The target is a DUF4369 domain-containing protein from Roseivirga.

Target sequence (residues cited without a prefix): MKKIILAIGLITTFFYSCEDDPTTAYLNVKNETTLPLEGVTIYLGGIVHNYGKIDSGKTSGLFLFYNTFVADSIVFEYDNEVTIFRPNNGLFQWPAMEIGATYTYTIGLDQNNEPKYEVGRVN

Starting antibody Fv (H: heavy, L: light, each chain numbered sequentially): VH: QVQLVQSGAEVKKPGASVKVSCKASGYTSKNYAFNWVRQAPRQGLEWMGMIMQSDGTTRYAQKFKDRVTMTRDTSTSTVYMELSSLRSEDTAVYYCARVTVTGVVYLSSYWGQGTLVTVSS VL: DIVMTQTPLSLSVTPGQPASISCRSSESLGDSSGLTYLYWYLHKPGQPPQLLIYLVSIQKSGVPDRFSGSGSGTDFTLKISRVEAEDVGVYYCMQEFTLTSTFGGGTKVEIK

Predicted starting complex, target first:
């Protein structure tokens, strides 16, 4: 039993991570600004998803992502200007997504009325 | 609303300098930069350089770096582009454009009306 | 500086027919985060340049759905599914992958 587990662990580590937690979860975007967000697009783990337009106070539909809940890039228009955030700047190792979890990126305004983001688990 | 209003048309002789102004209104943040782009008659668009509003840092296209100077006056929300040693091929419409600076992206979405500079002997 | 090459130099299009414009960069415009810094502008006579498409394929708000962008690496395409009279002008691809931007040479679109 222990010898078989060690051999499988070594072999599967090259092809499959035996220590992986499930890394798939749902992600959506909430607009807490005072204007529509246009062209809302998330880049995460080599996947690109366009949520489209999100009216003020509304939340987008869910989309299934893999790997981590922290997007590589978030792109949208606010007030006719394109905004790009890079939450994953490579300086931190982000945790894997938890199976069945929903993560929401909330786009709001800072005290200077400039767009800001935050990410949180909903469930 | 964001508006960019440029100074009026100018006629210059070869060897002179020109200084074009671009006054911005309708914003309160210093997270912007300004591009300068020109178009000579029957030519394409040509990027000249960029100035950061926050600290005045500039980047110039290689073609212009020895002749162009970009400055800003934060008290009047005005940026300037000065082109020296003018030649007839510098005859063009000069545009300023406001650049949103978020992370590493510098994208022009608001443009001034353009300033015609004519260089003739 | 990155060189941007557009083809064709001009198009004469029957109204309602499609148009396709190609842009090639001298080096890849993609970064490690998956962003590709390729943009399309339309410059109509007497107006400032107008942003149509950003980051290869994202349509600027207010731009008609008949405009679409595609491509990756060094090869990019702007398509107009049905050219209309108001689409006349000079189209430019532009890169800002480096701190210095460059435009393509432009493609003039006319109505026959």

All structures and binding effects here are computed, not measured.

The first mutant, H:Thr100Arg + L:Tyr54Gly, is predicted to weaken binding greatly. In the parent, H:Thr100 of CDR-H3 hydrogen-bonds to Glu81, while the framework residue L:Tyr54 lies against Val75, Glu77 and Val82 and hydrogen-bonds to Glu77. The mutant cannot be placed reliably on the target, so its contacts are unknown. Losing the aromatic ring is a plausible cost, though neither edit is tested alone. The starting design remains the parent.

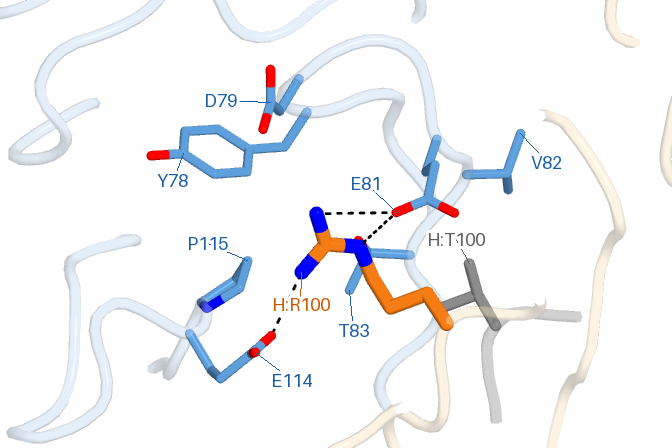
H:Thr100Arg near Glu81, Thr83 and Glu114, with the old side chain gray, the new one orange and target residues blue. Each close-up shows one of several predicted models, with close polar atoms joined by dashes; only those that persist from model to model count as bonds in the text.

L:Tyr37Gly + L:Tyr54Thr is also predicted to weaken binding sharply. Glycine cannot supply the hydrogen bond that L:Tyr37 of CDR-L1 makes to Arg86, and threonine is probably too short to cover the surface beneath L:Tyr54. No dependable structure emerges to check this, and both edits are dropped.

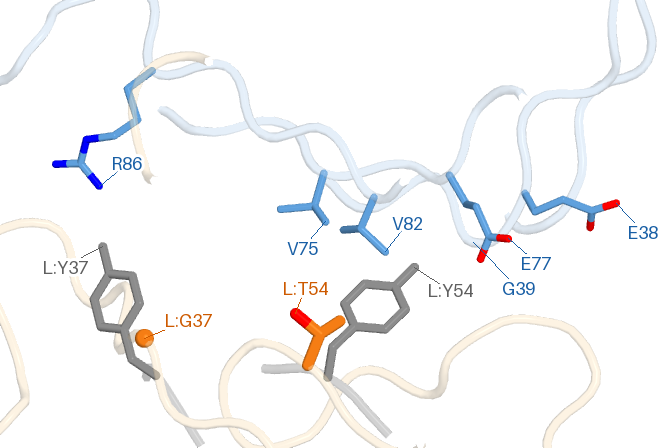
L:Tyr37Gly + L:Tyr54Thr, shown with Val75, Glu77, Val82 and Arg86.

With H:Arg98Phe + H:Tyr110Phe, both in CDR-H3, predicted binding weakens. H:Phe98 only grazes Glu81, where arginine forms a salt bridge. H:Phe110 rests against Asn80 and Glu81 but lacks the hydroxyl that bonds to the Asp79 backbone. H:Thr102 also loses its hydrogen bond to the Ile84 backbone. These polar losses may add up, and the parent stays.

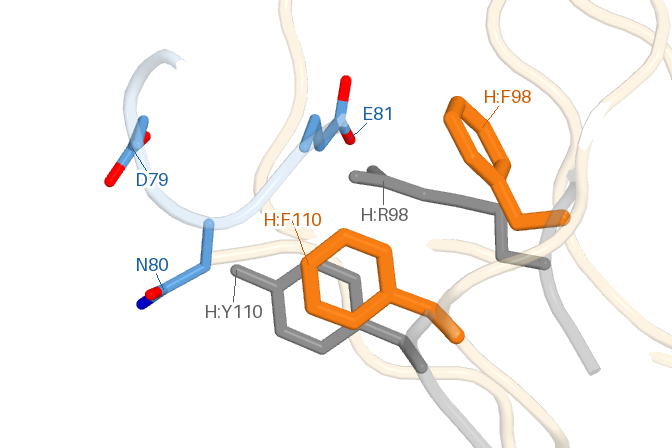
H:Arg98Phe + H:Tyr110Phe beside Asp79, Asn80 and Glu81.

H:Thr100Lys + L:Leu35Met is predicted to strengthen binding. In place of threonine's hydrogen bond, H:Lys100 forms salt bridges with Glu81 and Glu114 and touches Thr83, so a long, positive side chain seems to suit this acidic patch. In CDR-L1, L:Met35 keeps leucine's contacts with Tyr43 and Ser73 and extends to Ile84. Hydrogen bonding to Glu114 also passes from H:Ser29 to H:Tyr32. Either edit could account for the gain, and both enter the new parent.

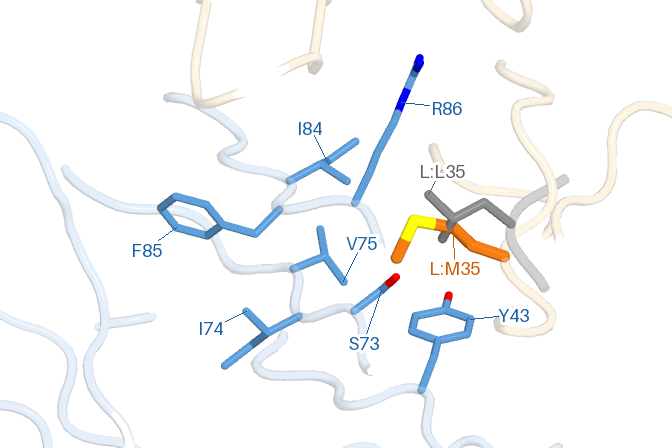
L:Leu35Met among Tyr43, Ser73 and Ile84.

For H:Val99Gly + H:Leu107Val + L:Ser33Thr, the prediction is stronger binding. The edited sites do little to explain it. H:Gly99 brushes Glu81 where valine has no lasting contact, H:Val107 sits on Val82 as leucine does, and L:Thr33 trades a hydrogen bond to Ser73 for faint contact with Tyr43 and Ser73. The loops may settle differently, since H:Thr102 gains contact with Ile84, L:Ile58 meets Thr41 and L:Lys60 bonds to Asn80. All three edits carry forward.

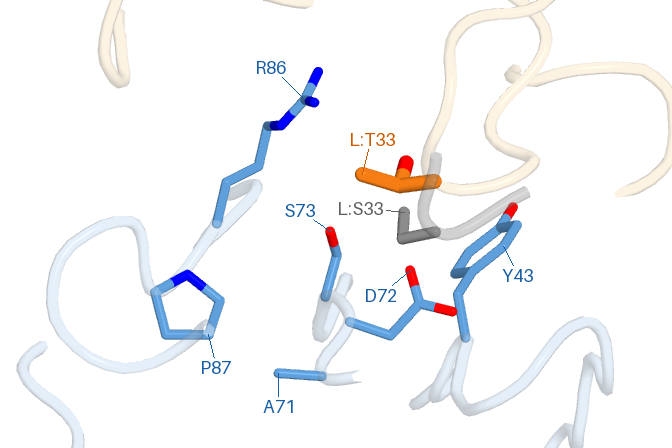
L:Ser33Thr, with Tyr43, Asp72 and Ser73 nearby.

H:Arg98Gly + L:Ser32Phe leaves predicted binding about the same. Glycine gives up the salt bridge to Glu81, and L:Phe32 of CDR-L1 exchanges serine's contact with Ile5 for glancing ones with Ala71 and Arg86. A new hydrogen bond from H:Tyr32 to Glu81 may compensate. The arginine appears dispensable in this setting, but the parent is retained.

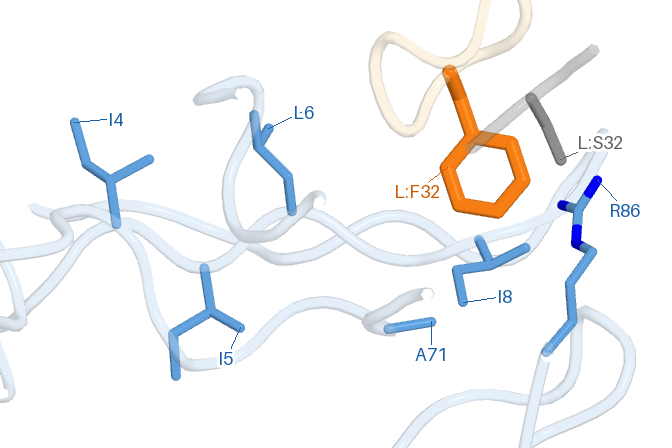
L:Ser32Phe alongside Ile5, Ala71 and Arg86.

The mutant H:Ser109Gln + L:Thr33His + L:Tyr54Lys is predicted to weaken binding. H:Gln109 keeps serine's bond to the Val82 backbone and adds one to the Asn80 backbone, L:His33 shifts to Arg86 and Pro87, and L:Lys54 pairs with Glu77 while staying on Val82. However, H:Tyr110 leaves Glu81 and L:Lys60 loses its bond to the Asn80 backbone. New contacts can come at their neighbours' expense, though the cause here is unclear. None of the edits is kept.

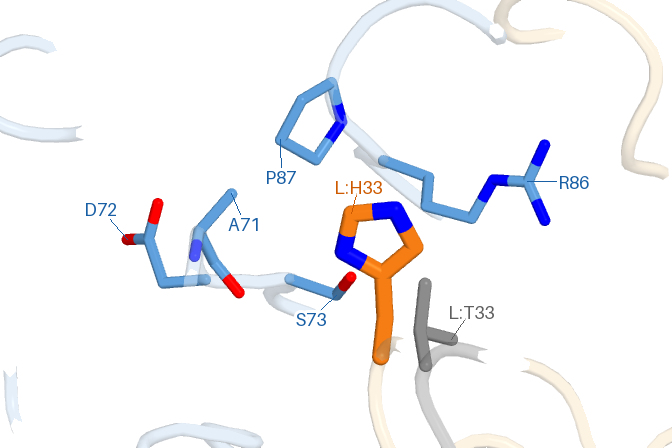
L:Thr33His near Ser73, Arg86 and Pro87.

H:Val105Glu + L:Val56Asn strengthens predicted binding. H:Val105 of CDR-H3 lies against Ile84 and Arg86; glutamate keeps the Ile84 contact and answers the arginine's charge with a salt bridge. Neither L:Val56 nor L:Asn56, in CDR-L2, steadily engages the target. Elsewhere, H:Ser109 and H:Tyr110 gain hydrogen bonds to Asn80. The new charge pair is the likeliest explanation, although it is not isolated. This mutant becomes the parent.

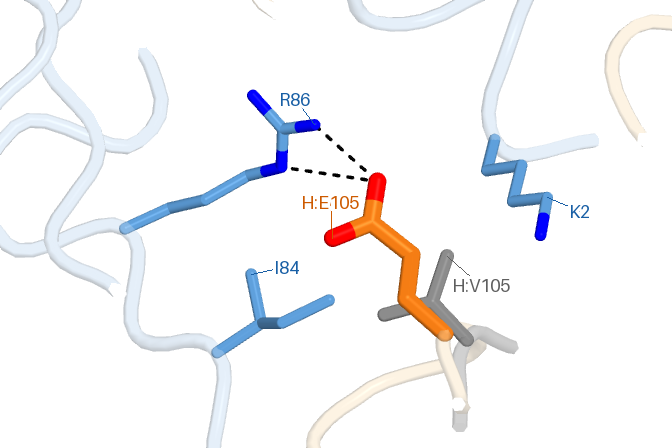
H:Val105Glu beside Ile84 and Arg86.

Introducing L:Thr33Asn + L:Lys60Thr is predicted to weaken binding. L:Asn33 touches Asp72 just as the parent's threonine does. The larger change is in CDR-L2, where L:Lys60 forms a salt bridge with Glu77 and a hydrogen bond with Asn80. Short, neutral threonine scarcely reaches Glu77, which probably explains the loss. The parent is unchanged.

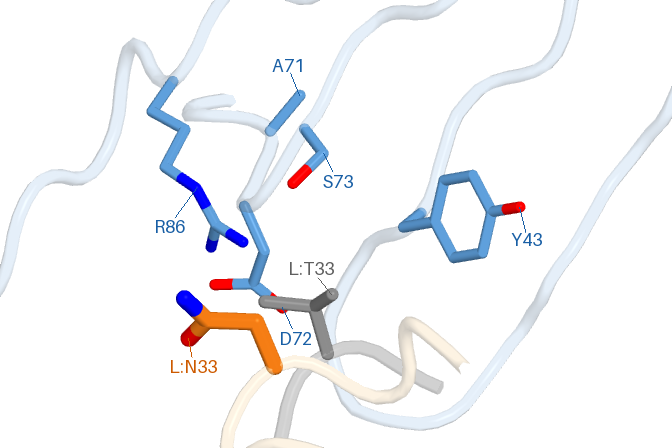
L:Thr33Asn, shown with Asp72, Ser73 and Arg86.

With H:Arg98His + H:Tyr110Val + L:Tyr54Arg, binding is predicted to be far weaker. The edits replace side chains that pair with Glu81, hydrogen-bond to Asn80 and cover Val82, respectively. Disturbing this whole stretch at once may be too much, but the modelled complex is too uncertain to show what happens. The edits are discarded.

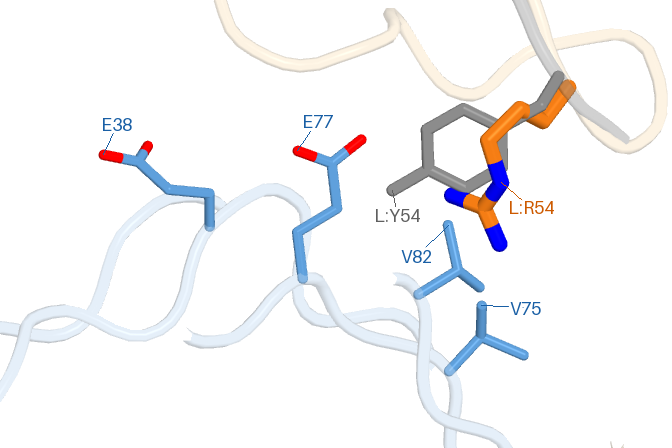
L:Tyr54Arg among Val75, Glu77 and Val82.

H:Thr102Ile + L:Leu55Phe + L:Ile58Asp is predicted to weaken binding. H:Ile102 touches Ile84 but has no hydroxyl to bond to its backbone. L:Phe55 keeps leucine's contact with Val75 and adds Ile84. L:Ile58 nestles against Gly39, Thr41 and Val75, whereas aspartate only skims the surface, perhaps because a charge fits poorly beside Val75. The parent stands.

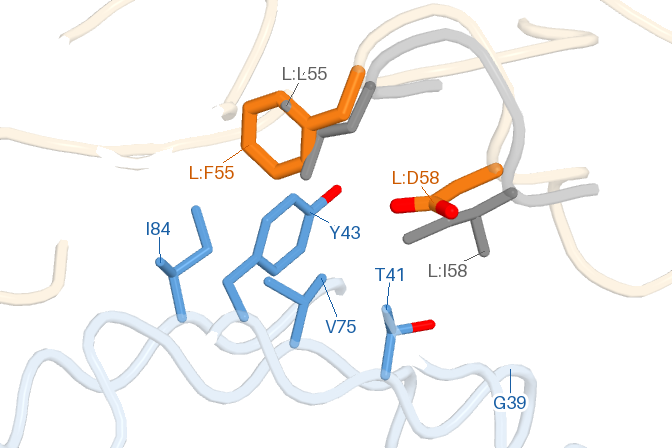
L:Leu55Phe + L:Ile58Asp near Gly39, Thr41, Val75 and Ile84.

H:Val107Asn + L:Met35His brings a large predicted weakening of binding. H:Asn107 still meets Val82, and L:His35 stays on Tyr43 while adding a hydrogen bond to Ser73. Both put polar groups against largely nonpolar partners, where shedding water may be costly. The salt bridge from L:Asp31 to Arg86 and the bond from H:Thr102 to the Ile84 backbone also disappear. Neither edit is adopted.

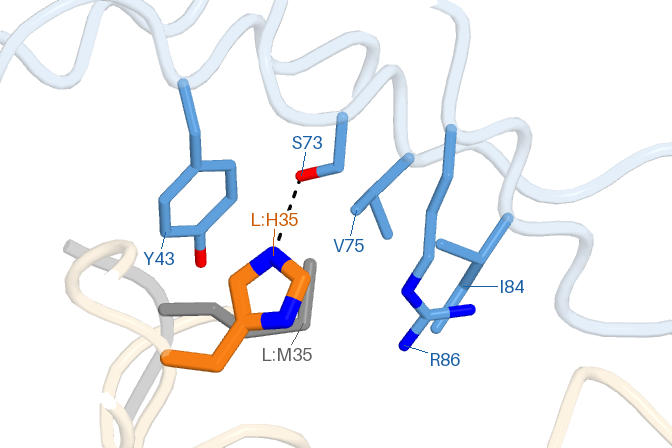
L:Met35His beside Tyr43, Ser73 and Arg86.

The pair H:Ser109Thr + L:Gln59Arg is predicted to strengthen binding. Threonine preserves serine's hydrogen bond to the Asn80 backbone, and L:Arg59 in CDR-L2, like glutamine, makes no persistent target contact. H:Tyr32 now touches and hydrogen-bonds to Glu81 as H:Tyr110 withdraws from it. The edited residues' contacts do not explain the gain, though a steadier loop or extra positive charge near an acidic surface might. Both edits join the parent.

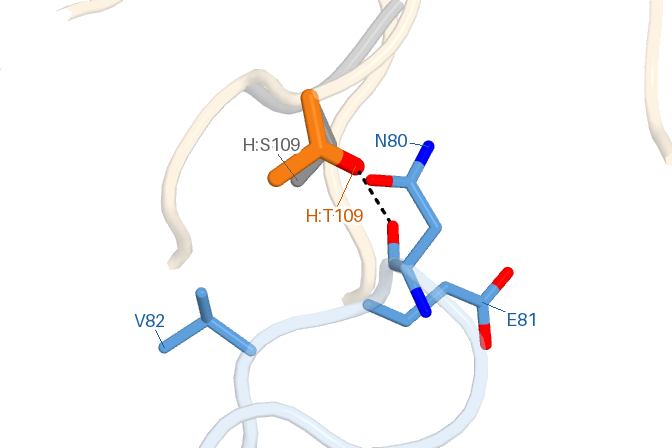
H:Ser109Thr alongside Asn80, Glu81 and Val82.

For H:Arg98His + L:Leu55Trp, predicted binding weakens. Histidine loses the salt bridge to Glu81, while tryptophan spreads beyond Val75 onto Val82 and Ile84. Because the mutant carrying H:Arg98Gly loses that bridge with little net effect, tryptophan's bulk is a reasonable suspect, although histidine may have its own cost. The parent is kept.

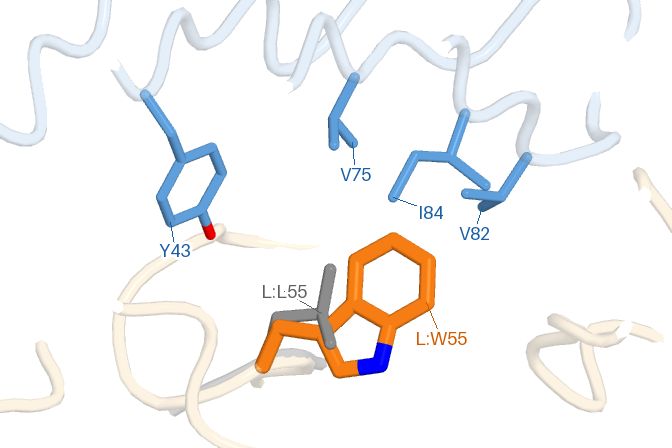
L:Leu55Trp among Val75, Val82 and Ile84.

L:Met35Tyr + L:Ser61Arg is predicted to weaken binding severely. L:Tyr35 keeps the Tyr43 contact, extends to Val75, Ile84 and Arg86, and hydrogen-bonds to Ser73. L:Arg61 in CDR-L2 still touches Glu38 and bonds to Glu77 through its backbone, but serine's side-chain bond to Glu77 is gone. H:Tyr32 also lets go of Glu81. The larger residues may disturb the fit, though the contacts hardly account for so steep a drop. Both edits are left behind.

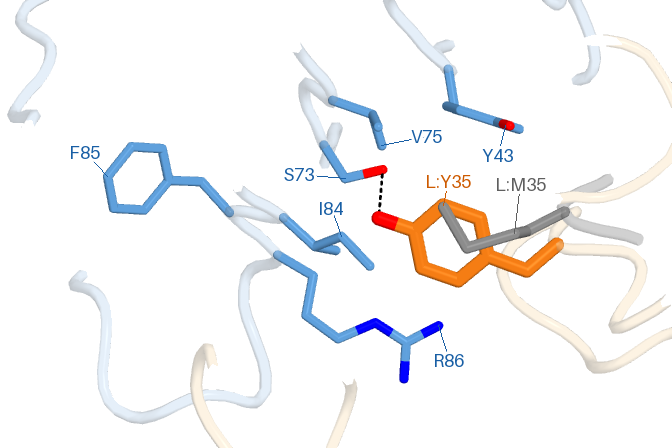
L:Met35Tyr, shown with Tyr43, Ser73, Val75, Ile84 and Arg86.

The best design carries H:Val99Gly + H:Thr100Lys + H:Val105Glu + H:Leu107Val + H:Ser109Thr + L:Ser33Thr + L:Leu35Met + L:Val56Asn + L:Gln59Arg, and is predicted to bind far more strongly than the starting Fv.

Its sequence: VH: QVQLVQSGAEVKKPGASVKVSCKASGYTSKNYAFNWVRQAPRQGLEWMGMIMQSDGTTRYAQKFKDRVTMTRDTSTSTVYMELSSLRSEDTAVYYCARGKVTGVEYVSTYWGQGTLVTVSS VL: DIVMTQTPLSLSVTPGQPASISCRSSESLGDSTGMTYLYWYLHKPGQPPQLLIYLNSIRKSGVPDRFSGSGSGTDFTLKISRVEAEDVGVYYCMQEFTLTSTFGGGTKVEIK

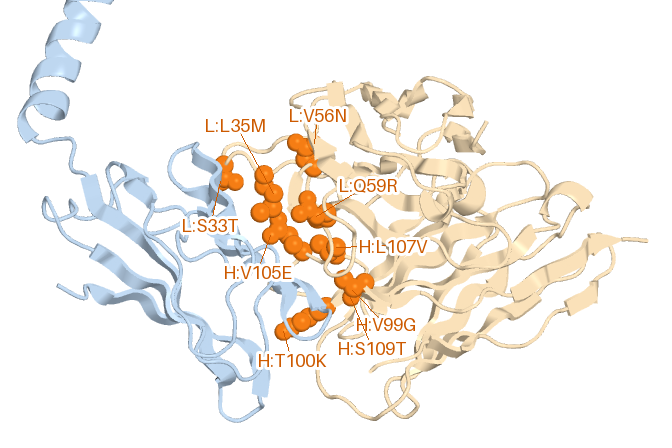
The whole final complex, with the target pale blue, the binder pale orange and side chains that differ from the start as orange spheres.

Against this target, the predictions favor an interface carried by CDR-H3, CDR-L1 and CDR-L2, with charges matched locally. Positive side chains face the glutamates: H:Lys100 at Glu114, L:Lys60 at Glu77 and, apparently less critically, H:Arg98 at Glu81. Negative ones, H:Glu105 and L:Asp31, face Arg86.

On the exposed strands, they favor moderately sized nonpolar residues, with H:Val107 on Val82, L:Met35 on Tyr43, and L:Leu55 and L:Ile58 on Val75. They also favor keeping the ring of L:Tyr54 on Val82, since every mutant replacing it has weaker predicted binding. Hydroxyl-bearing residues supply hydrogen bonds: H:Thr102 to the Ile84 backbone, H:Thr109 and H:Tyr110 at Asn80, H:Tyr32 to Glu81, L:Tyr37 to Arg86 and L:Ser61 to Glu77.

The predictions disfavor removing these polar partners, placing polar residues at H:107 or L:58, and putting rings at L:35 or L:55, even when those add contacts. Since every mutant combines edits, each single-position preference remains an inference.